# Side-chain swaps in a minibinder against an EthD domain-containing protein

The target was an EthD domain-containing protein from Rhodobacterales.

Target sequence: MGSERQDVKRTSFLAAKDGIERDDFIAYWTGIHAPIAAKLPGLVHYSISILDGAQALRSPGGREVIGFATLGFASDADVGPAVGSPEGAAAARDLENFAEEVLRFEVQDTVLID

Starting minibinder sequence: SVQDLIDLIRAAIKEANAIKLPKIAHILSLFLSQVKKASPEKQKIYLEFTKQLRDEIERVKAEQN

Predicted complex (target, then binder):
């Protein structure tokens, strides 16, 4: 067996902008935003994780953090070009339609089961 | 301090595992991996989120008892 795959995972925790209900936020996120973000060049992983319970996390502004998205790339060098691409710009613009990005970070993953 | 935050997150992970809340433990583990390299601004967010998750752990624990 070859070596395990190494991913750079970029994780963003999102809260809904004021006036957007949880179910509407999730529907837009998964139905409208995700197809836009999935076009980022170099993606090898994309997932959305919805947090259990409405009271789990609150942004500094007091709004519910509804979940987090994770974008995976094969190397750290792939992240900048993806984010800076036209597709990255389109995803960033669309994010402003529904979400506040509360927290973002990158991790290095060893992918053991795909 | 950064070490105090690290210690708090580690304690919260143990608490979550003790009452079998693996999703909360996973989120806390992600925070733990980031704390040392995080800006002071992000460290405040990690601290606040960790406190909120500990409150949720205590709420669930009380329901079990």
């Amino acid at each position: 067996m070859g070596s395990e795959r190494q991913d750079v995972k970029r994780t963003s925790f999102l809260a809904a902008k004021d006036g957007i209900e949880r179910d509407d936020f999730i529907a837009y996120w998964t139905g409208i935003h995700a197809p836009i973000a999935a076009k980022l060049p170099g993606l090898v992983h994309y997932s959305i994780s919805i947090l259990d319970g409405a009271q789990a996390l609150r942004s500094p502004g007091g709004r519910e953090v509804i979940g987090f998205a994770t974008l995976g790339f094969a190397s750290d060098a792939d992240v900048g070009p993806a984010v800076g691409s036209p597709e990255g710009a389109a995803a960033a613009r669309d994010l402003e339609n529904f979400a506040e990005e509360v927290l973002r970070f990158e991790v290095q993953d060893t992918v053991l089961i795909d | 301090s950064v070490q105090d935050l690290i210690d708090l997150i580690r304690a919260a992970i143990k608490e979550a595992n003790a009452i079998k809340l693996p999703k909360i433990a996973h989120i806390l583990s992600l925070f733990l991996s980031q704390v040392k390299k995080a800006s002071p601004e992000k460290q405040k967010i990690y601290l606040e989120f960790t406190k909120q998750l500990r409150d949720e752990i205590e709420r669930v624990k009380a329901e079990q008892n």

None of these binders was made or tested, so all structures and binding effects are computed predictions.

1. The first design put serine in place of the binder's Leu32 and glutamate in place of its Gln52, and the predicted effect was strongly negative. Leu32 had made no stable contact with the target, whereas Gln52 had rested against target Leu57 and Arg58 and hydrogen-bonded to the Arg58 backbone. The variant could not be placed reliably on the target, and neither swap could be singled out. The starting design remained the running best.

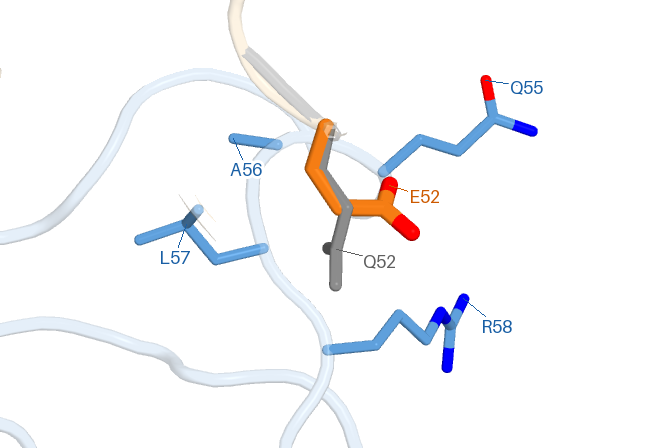
Glutamate (orange) in place of binder Gln52 (gray), overlaid on the earlier pose, with target Gln55, Ala56, Leu57 and Arg58 in blue. In every panel, a dashed line is a polar contact in that particular model; the text goes by what most predictions agree on, which may be fewer bonds.

2. Glycine in place of binder Ser33, together with methionine in place of Leu53, was computed to be unfavorable. Ser33 had only grazed target Val107, while Leu53 had leaned on Leu57 in a target loop. No dependable binding geometry emerged. Glycine may have loosened the binder's second helix, or methionine may have suited the loop less well. Neither swap was kept.

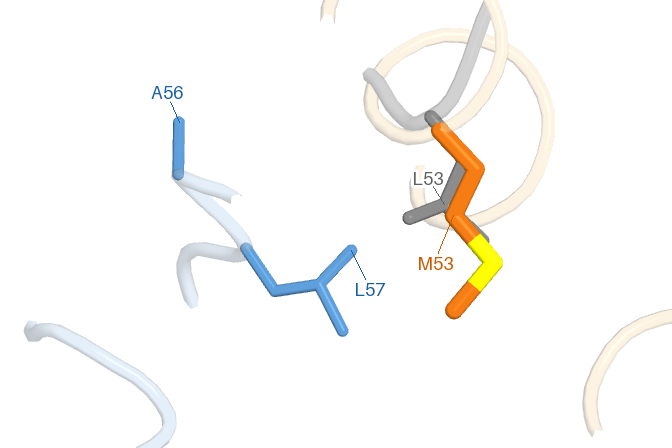
Methionine in place of binder Leu53, beside target Ala56 and Leu57.

3. Phenylalanine in place of binder Leu53 was expected to enhance affinity. From the third helix, the ring preserved the contact with target Leu57 and also reached target Gln55. A broad aromatic face probably covered this loop more fully than leucine could. This design became the running best.

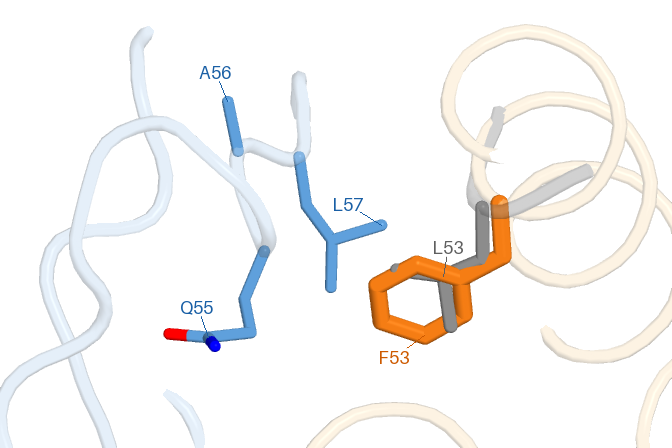
Phenylalanine in place of binder Leu53, with target Gln55, Ala56 and Leu57.

4. With methionine in place of both Lys23 and Leu30 on the binder's second helix, the predicted effect was positive. Lys23 had lain against target Gln55, and Met23 kept that contact while adding target Phe68. Met30 sat on target Phe105, as leucine had. Methionine's flexible, nonpolar chain tends to fit well against aromatic rings, which could have helped at either position. Both swaps were carried forward, their separate contributions unknown.

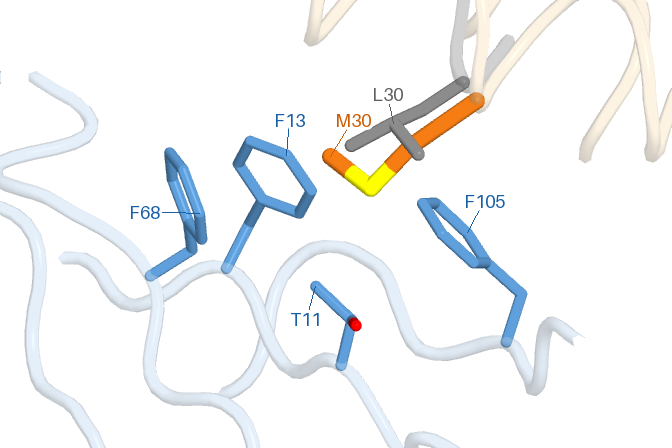
Methionine in place of binder Leu30, among target Thr11, Phe13, Phe68 and Phe105.

5. Valine in place of binder Phe53 was computed to be highly unfavorable. The ring had spanned target Gln55 and Leu57, and without it the binder's position became uncertain. Valine was probably too short to cover the loop, and its branching next to the backbone is also a poor match for a helix. The running best kept Phe53.

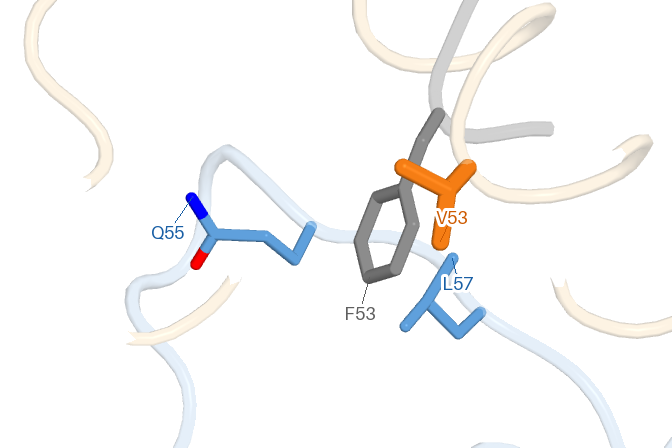
Valine in place of binder Phe53, next to target Gln55 and Leu57.

6. The next design had phenylalanine in place of binder Met23 and methionine in place of Phe49, a pairing expected to reduce affinity sharply. Met23 had touched target Gln55 and Phe68, while Phe49 had nestled among target Leu57, Val65, Val102 and Leu103. Removing a ring from that hydrophobic patch was a plausible cause, but with simultaneous swaps and no trustworthy pose, position 23 could not be ruled out. Both were dropped.

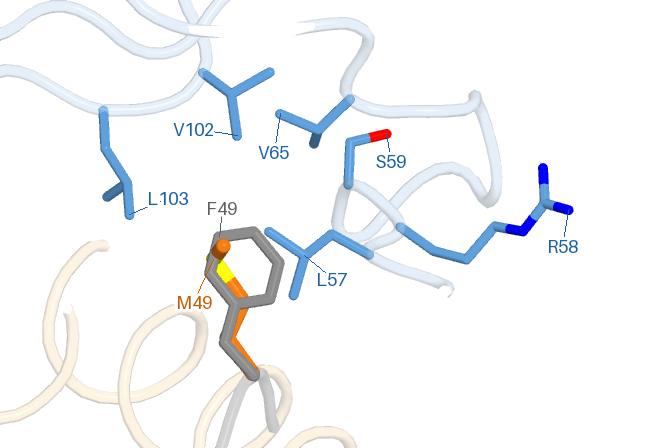
Methionine in place of binder Phe49, with target residues including Leu57, Val65, Val102 and Leu103.

7. Glycine in place of binder Tyr46 had a strongly negative predicted effect. The tyrosine had lain across the target's strand residues Leu103 and Phe105, and glycine offered no lasting contact in return. Binder Phe49 picked up target Phe13, but binder Phe53 lost target Gln55. The swap probably cost both buried surface and rigidity in the third helix, and Tyr46 stayed.

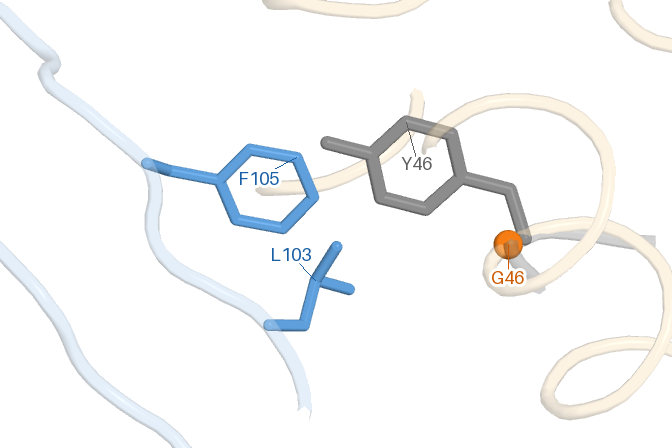
Glycine in place of binder Tyr46, opposite target Leu103 and Phe105.

8. Arginine in place of binder Gln34 was expected to reduce affinity greatly. Glutamine had pressed against target Phe105 and formed a hydrogen bond to the backbone of target Glu106. The variant's placement was too uncertain to reveal new contacts, though a long, charged side chain may have been hard to accommodate beside the target's aromatic ring. The running best was unchanged.

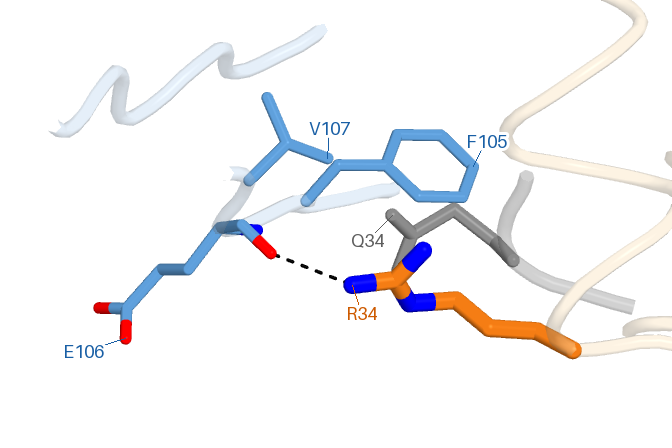
Arginine in place of binder Gln34, near target Phe105, Glu106 and Val107.

9. Valine in place of binder Gln34 was computed to be favorable. It gave up the hydrogen bond to target Glu106 but stayed against target Phe105, and nearby binder Met30 gained a contact with target Val107. Compact nonpolar packing therefore seemed to be worth more here than the polar bond, perhaps because water competes for hydrogen bonds at an interface's edge. Val34 joined the running best.

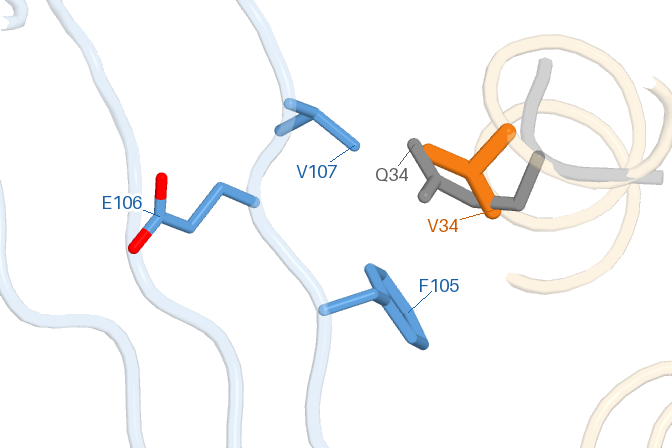
Valine in place of binder Gln34, near target Phe105, Glu106 and Val107.

10. For leucine in place of both Phe49 and Phe53 in the binder, the predicted effect was large and negative. Phe49 had been seated against target Leu57 and Leu103, whereas Leu49 merely brushed those residues and Arg58. Position 53 held on to target Leu57 but lost Gln55. Binder Met30 also traded target Thr11 and Val107 for Phe13. Hydrophobic character without the rings' reach appeared insufficient at one or both positions, and the design was set aside.

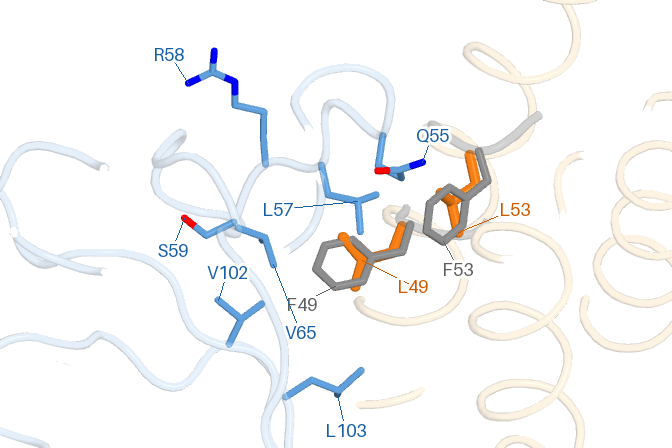
Leucines in place of binder Phe49 and Phe53, with target residues including Gln55, Leu57, Arg58 and Leu103.

11. Aspartate in place of binder Val34, combined with phenylalanine in place of Tyr46, was expected to reduce affinity. Position 34 still met target Phe105, and position 46 still met target Leu103 and Phe105, but binder Met30 lost target Val107. A charge beside a nonpolar surface was a reasonable suspect, since carboxylates are costly to strip of water, although the missing tyrosine hydroxyl may also have mattered. Neither swap was retained.

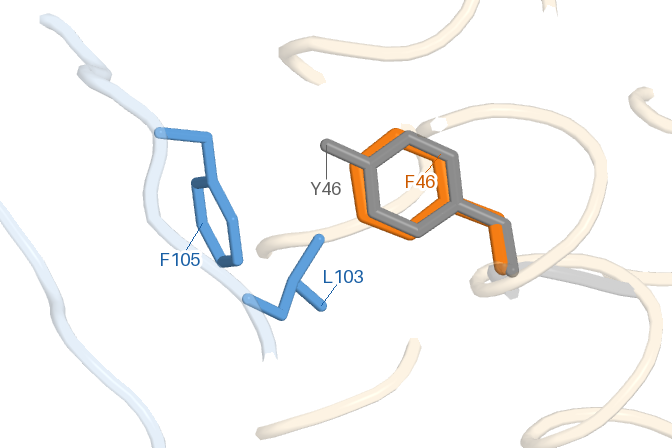
Phenylalanine in place of binder Tyr46, alongside target Leu103 and Phe105.

12. Histidine in place of binder Gln52 was computed to be very unfavorable. The hydrogen bond to the target's Arg58 backbone survived, but packing moved from target Leu57 and Arg58 to Ser59 and Pro60, and the whole binder shifted. Binder Met23, Ile27 and Phe49 gained target Leu51, Leu57 and Pro60, respectively, while binder Ile24, Ile27 and Met30 lost target Gln55, Phe68 and Thr11. The rigid ring apparently could not reproduce glutamine's fit along the loop, and Gln52 was kept.

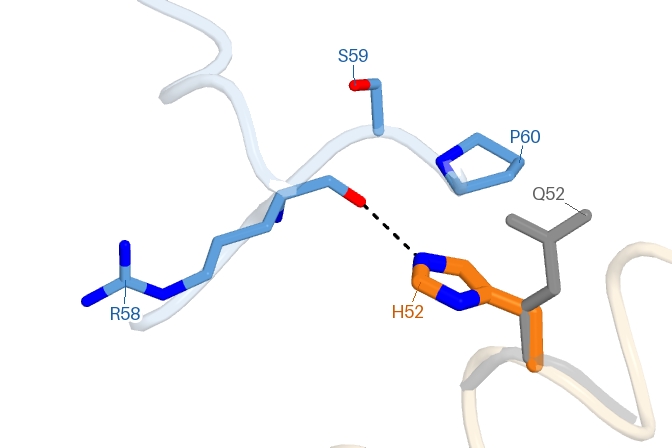
Histidine in place of binder Gln52, with the earlier binder overlaid on the new pose beside target Arg58, Ser59 and Pro60.

13. With tryptophan in place of binder Phe49, the predicted effect was roughly neutral. The larger ring kept target Leu57 and Leu103, added Phe13, Val65 and Val102, and hydrogen-bonded to the Arg58 backbone. Binder Ile45 also reached target Pro60. However, binder Phe31 lost target Phe13 and Leu103, and binder Gln52 no longer packed against Arg58. Tryptophan seemed to gain its contacts at its neighbors' expense, and the running best retained Phe49.

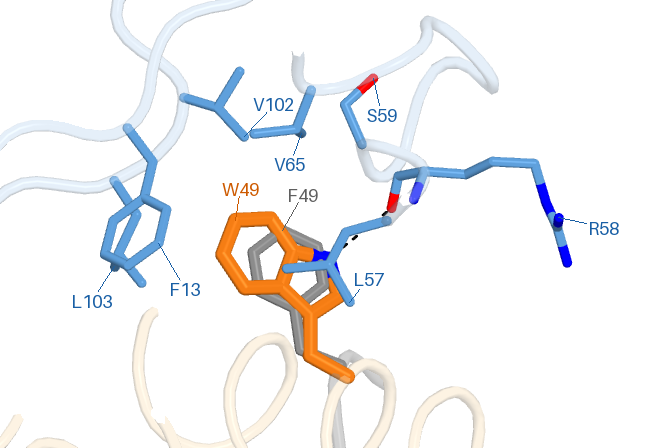
Tryptophan in place of binder Phe49, with target residues including Phe13, Leu57, Arg58, Val65, Val102 and Leu103.

14. Leucine in place of binder Ile27 and tryptophan in place of Phe31 were together expected to reduce affinity substantially. Position 27 still touched target Phe13 and Phe68. Position 31 kept target Phe13 and Phe105 but lost Leu103, and binder Met30 came away from target Thr11 and Phe68. This stretch of the second helix seemed sensitive to side-chain shape, though either swap could have been responsible. Both were discarded.

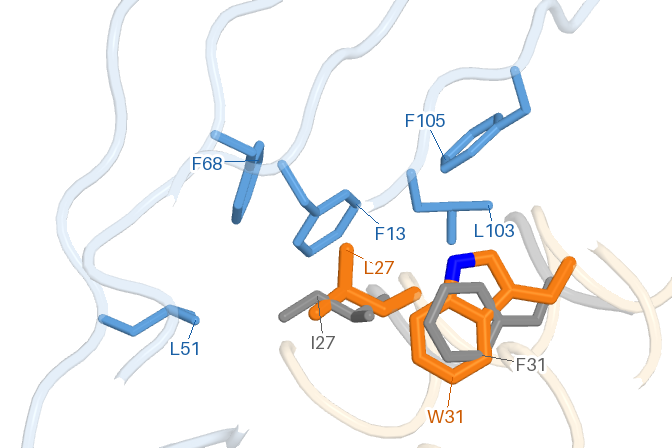
Leucine in place of binder Ile27 and tryptophan in place of Phe31, facing target Phe13, Leu51, Phe68, Leu103 and Phe105.

15. Valine in place of binder Phe49 was computed to be strongly unfavorable. Phenylalanine had bridged Leu57 in the target's loop and Leu103 on its strand, and the valine design found no well-defined placement. Because this swap came alone, it gave the clearest suggestion that position 49 needed enough bulk to fill that space. The running best stayed as it was.

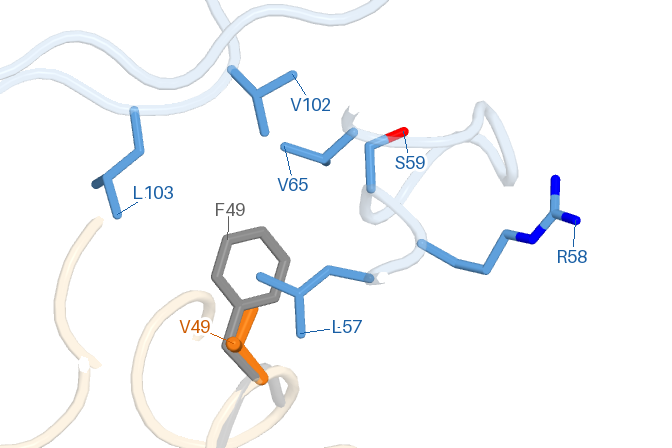
Valine in place of binder Phe49, overlaid on the earlier pose near target Leu57, Val65, Val102 and Leu103.

16. A design with proline in place of binder Ser33 and methionine in place of Phe53 had a negative predicted effect. Proline, like serine, only skimmed target Val107, while Met53 kept target Leu57 but lost Gln55. Binder Ile24 also lost Gln55, binder Met30 exchanged target Thr11 and Val107 for Phe13, and binder Phe49 gained target Val102. A helix distorted by proline, thinner coverage of the loop, or both could explain the result. Neither swap went forward.

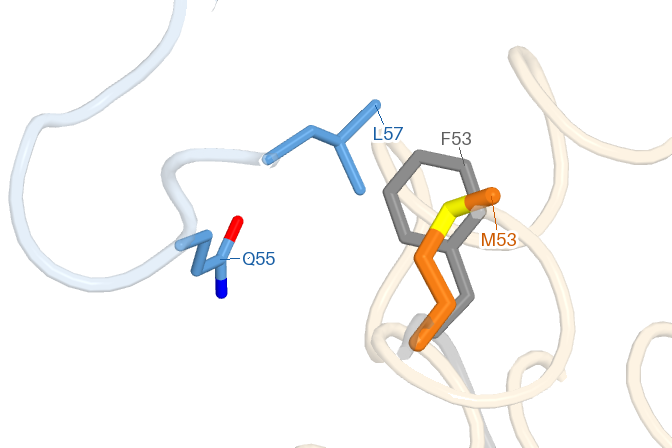
Methionine in place of binder Phe53, beside target Gln55 and Leu57.

17. Valine in place of binder Phe53, this time with Val34 present, was expected to reduce affinity severely. As in design 5, removing the ring that lay on target Gln55 and Leu57 left no reliable bound arrangement. The gain at position 34 evidently could not compensate, and Phe53 remained.

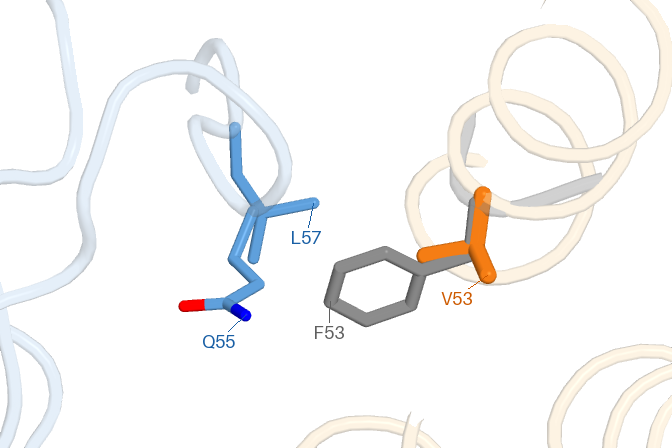
Valine in place of binder Phe53, overlaid on the earlier pose with target Gln55 and Leu57.

18. Glycine in place of binder Ala38 was computed to be favorable. This position lay in the loop between the second and third helices, and neither residue touched the target consistently, so contacts did not explain the gain. Glycine can adopt backbone angles that alanine disfavors and may have eased the turn. The design became the running best.

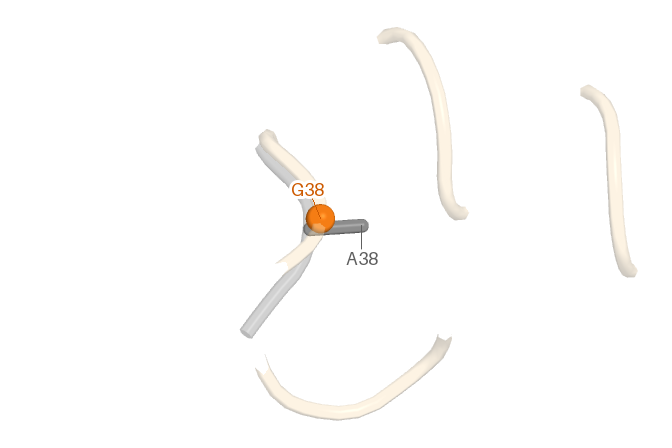
Glycine in place of binder Ala38, with no target residue near enough to be drawn.

Design 18 was the best overall, combining Met23, Met30, Val34, Gly38 and Phe53. It was computed to be far more favorable than the starting design, and its interface was predicted with confidence.

Final minibinder sequence: SVQDLIDLIRAAIKEANAIKLPMIAHILSMFLSVVKKGSPEKQKIYLEFTKQFRDEIERVKAEQN

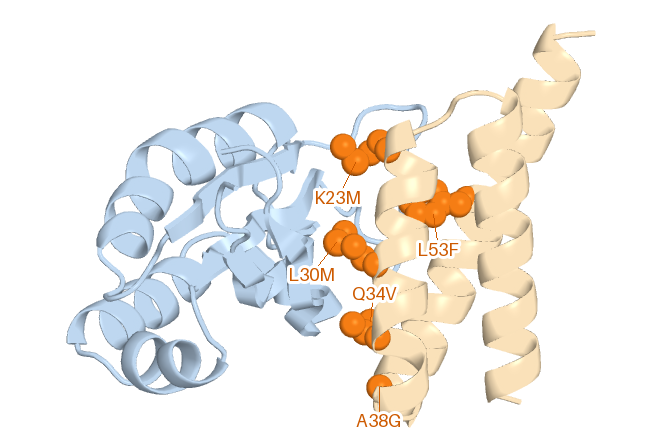
The whole final complex, with the target in pale blue, the binder in pale orange and the side chains that differ from the start as orange spheres.

Against this target, the predictions favored a largely nonpolar face formed by the binder's second and third helices. On the second helix, Ile27, Met30 and Phe31 together covered the target's aromatic strand residues Phe13, Phe68 and Phe105, while Met23 and Ile24 reached target Gln55. The methionines were favored as a pair. Binder position 34 did best with compact, uncharged valine against target Phe105, even at the price of a hydrogen bond.

On the third helix, the predictions favored aromatic side chains: Tyr46 over target Leu103 and Phe105, Phe49 between target Leu57 and Leu103, and Phe53 across target Gln55 and Leu57. Tryptophan was tolerated at position 49 without a clear benefit. Binder Lys42 and Gln52 supplied hydrogen bonds to the backbones of target Arg104 and Arg58, respectively, and binder Ile45 and Glu56 added packing on target Leu103 and Ala54. Between the helices, glycine was preferred to alanine at position 38.

The predictions argued against small side chains at binder positions 46, 49 and 53, arginine at 34 and histidine at 52. Aspartate at 34, glutamate at 52, glycine or proline at 33, and reshaping positions 27 and 31 also looked risky, though these appeared only in paired swaps. Overall, the favored side chains filled their own part of the target's surface while leaving their neighbors' contacts intact.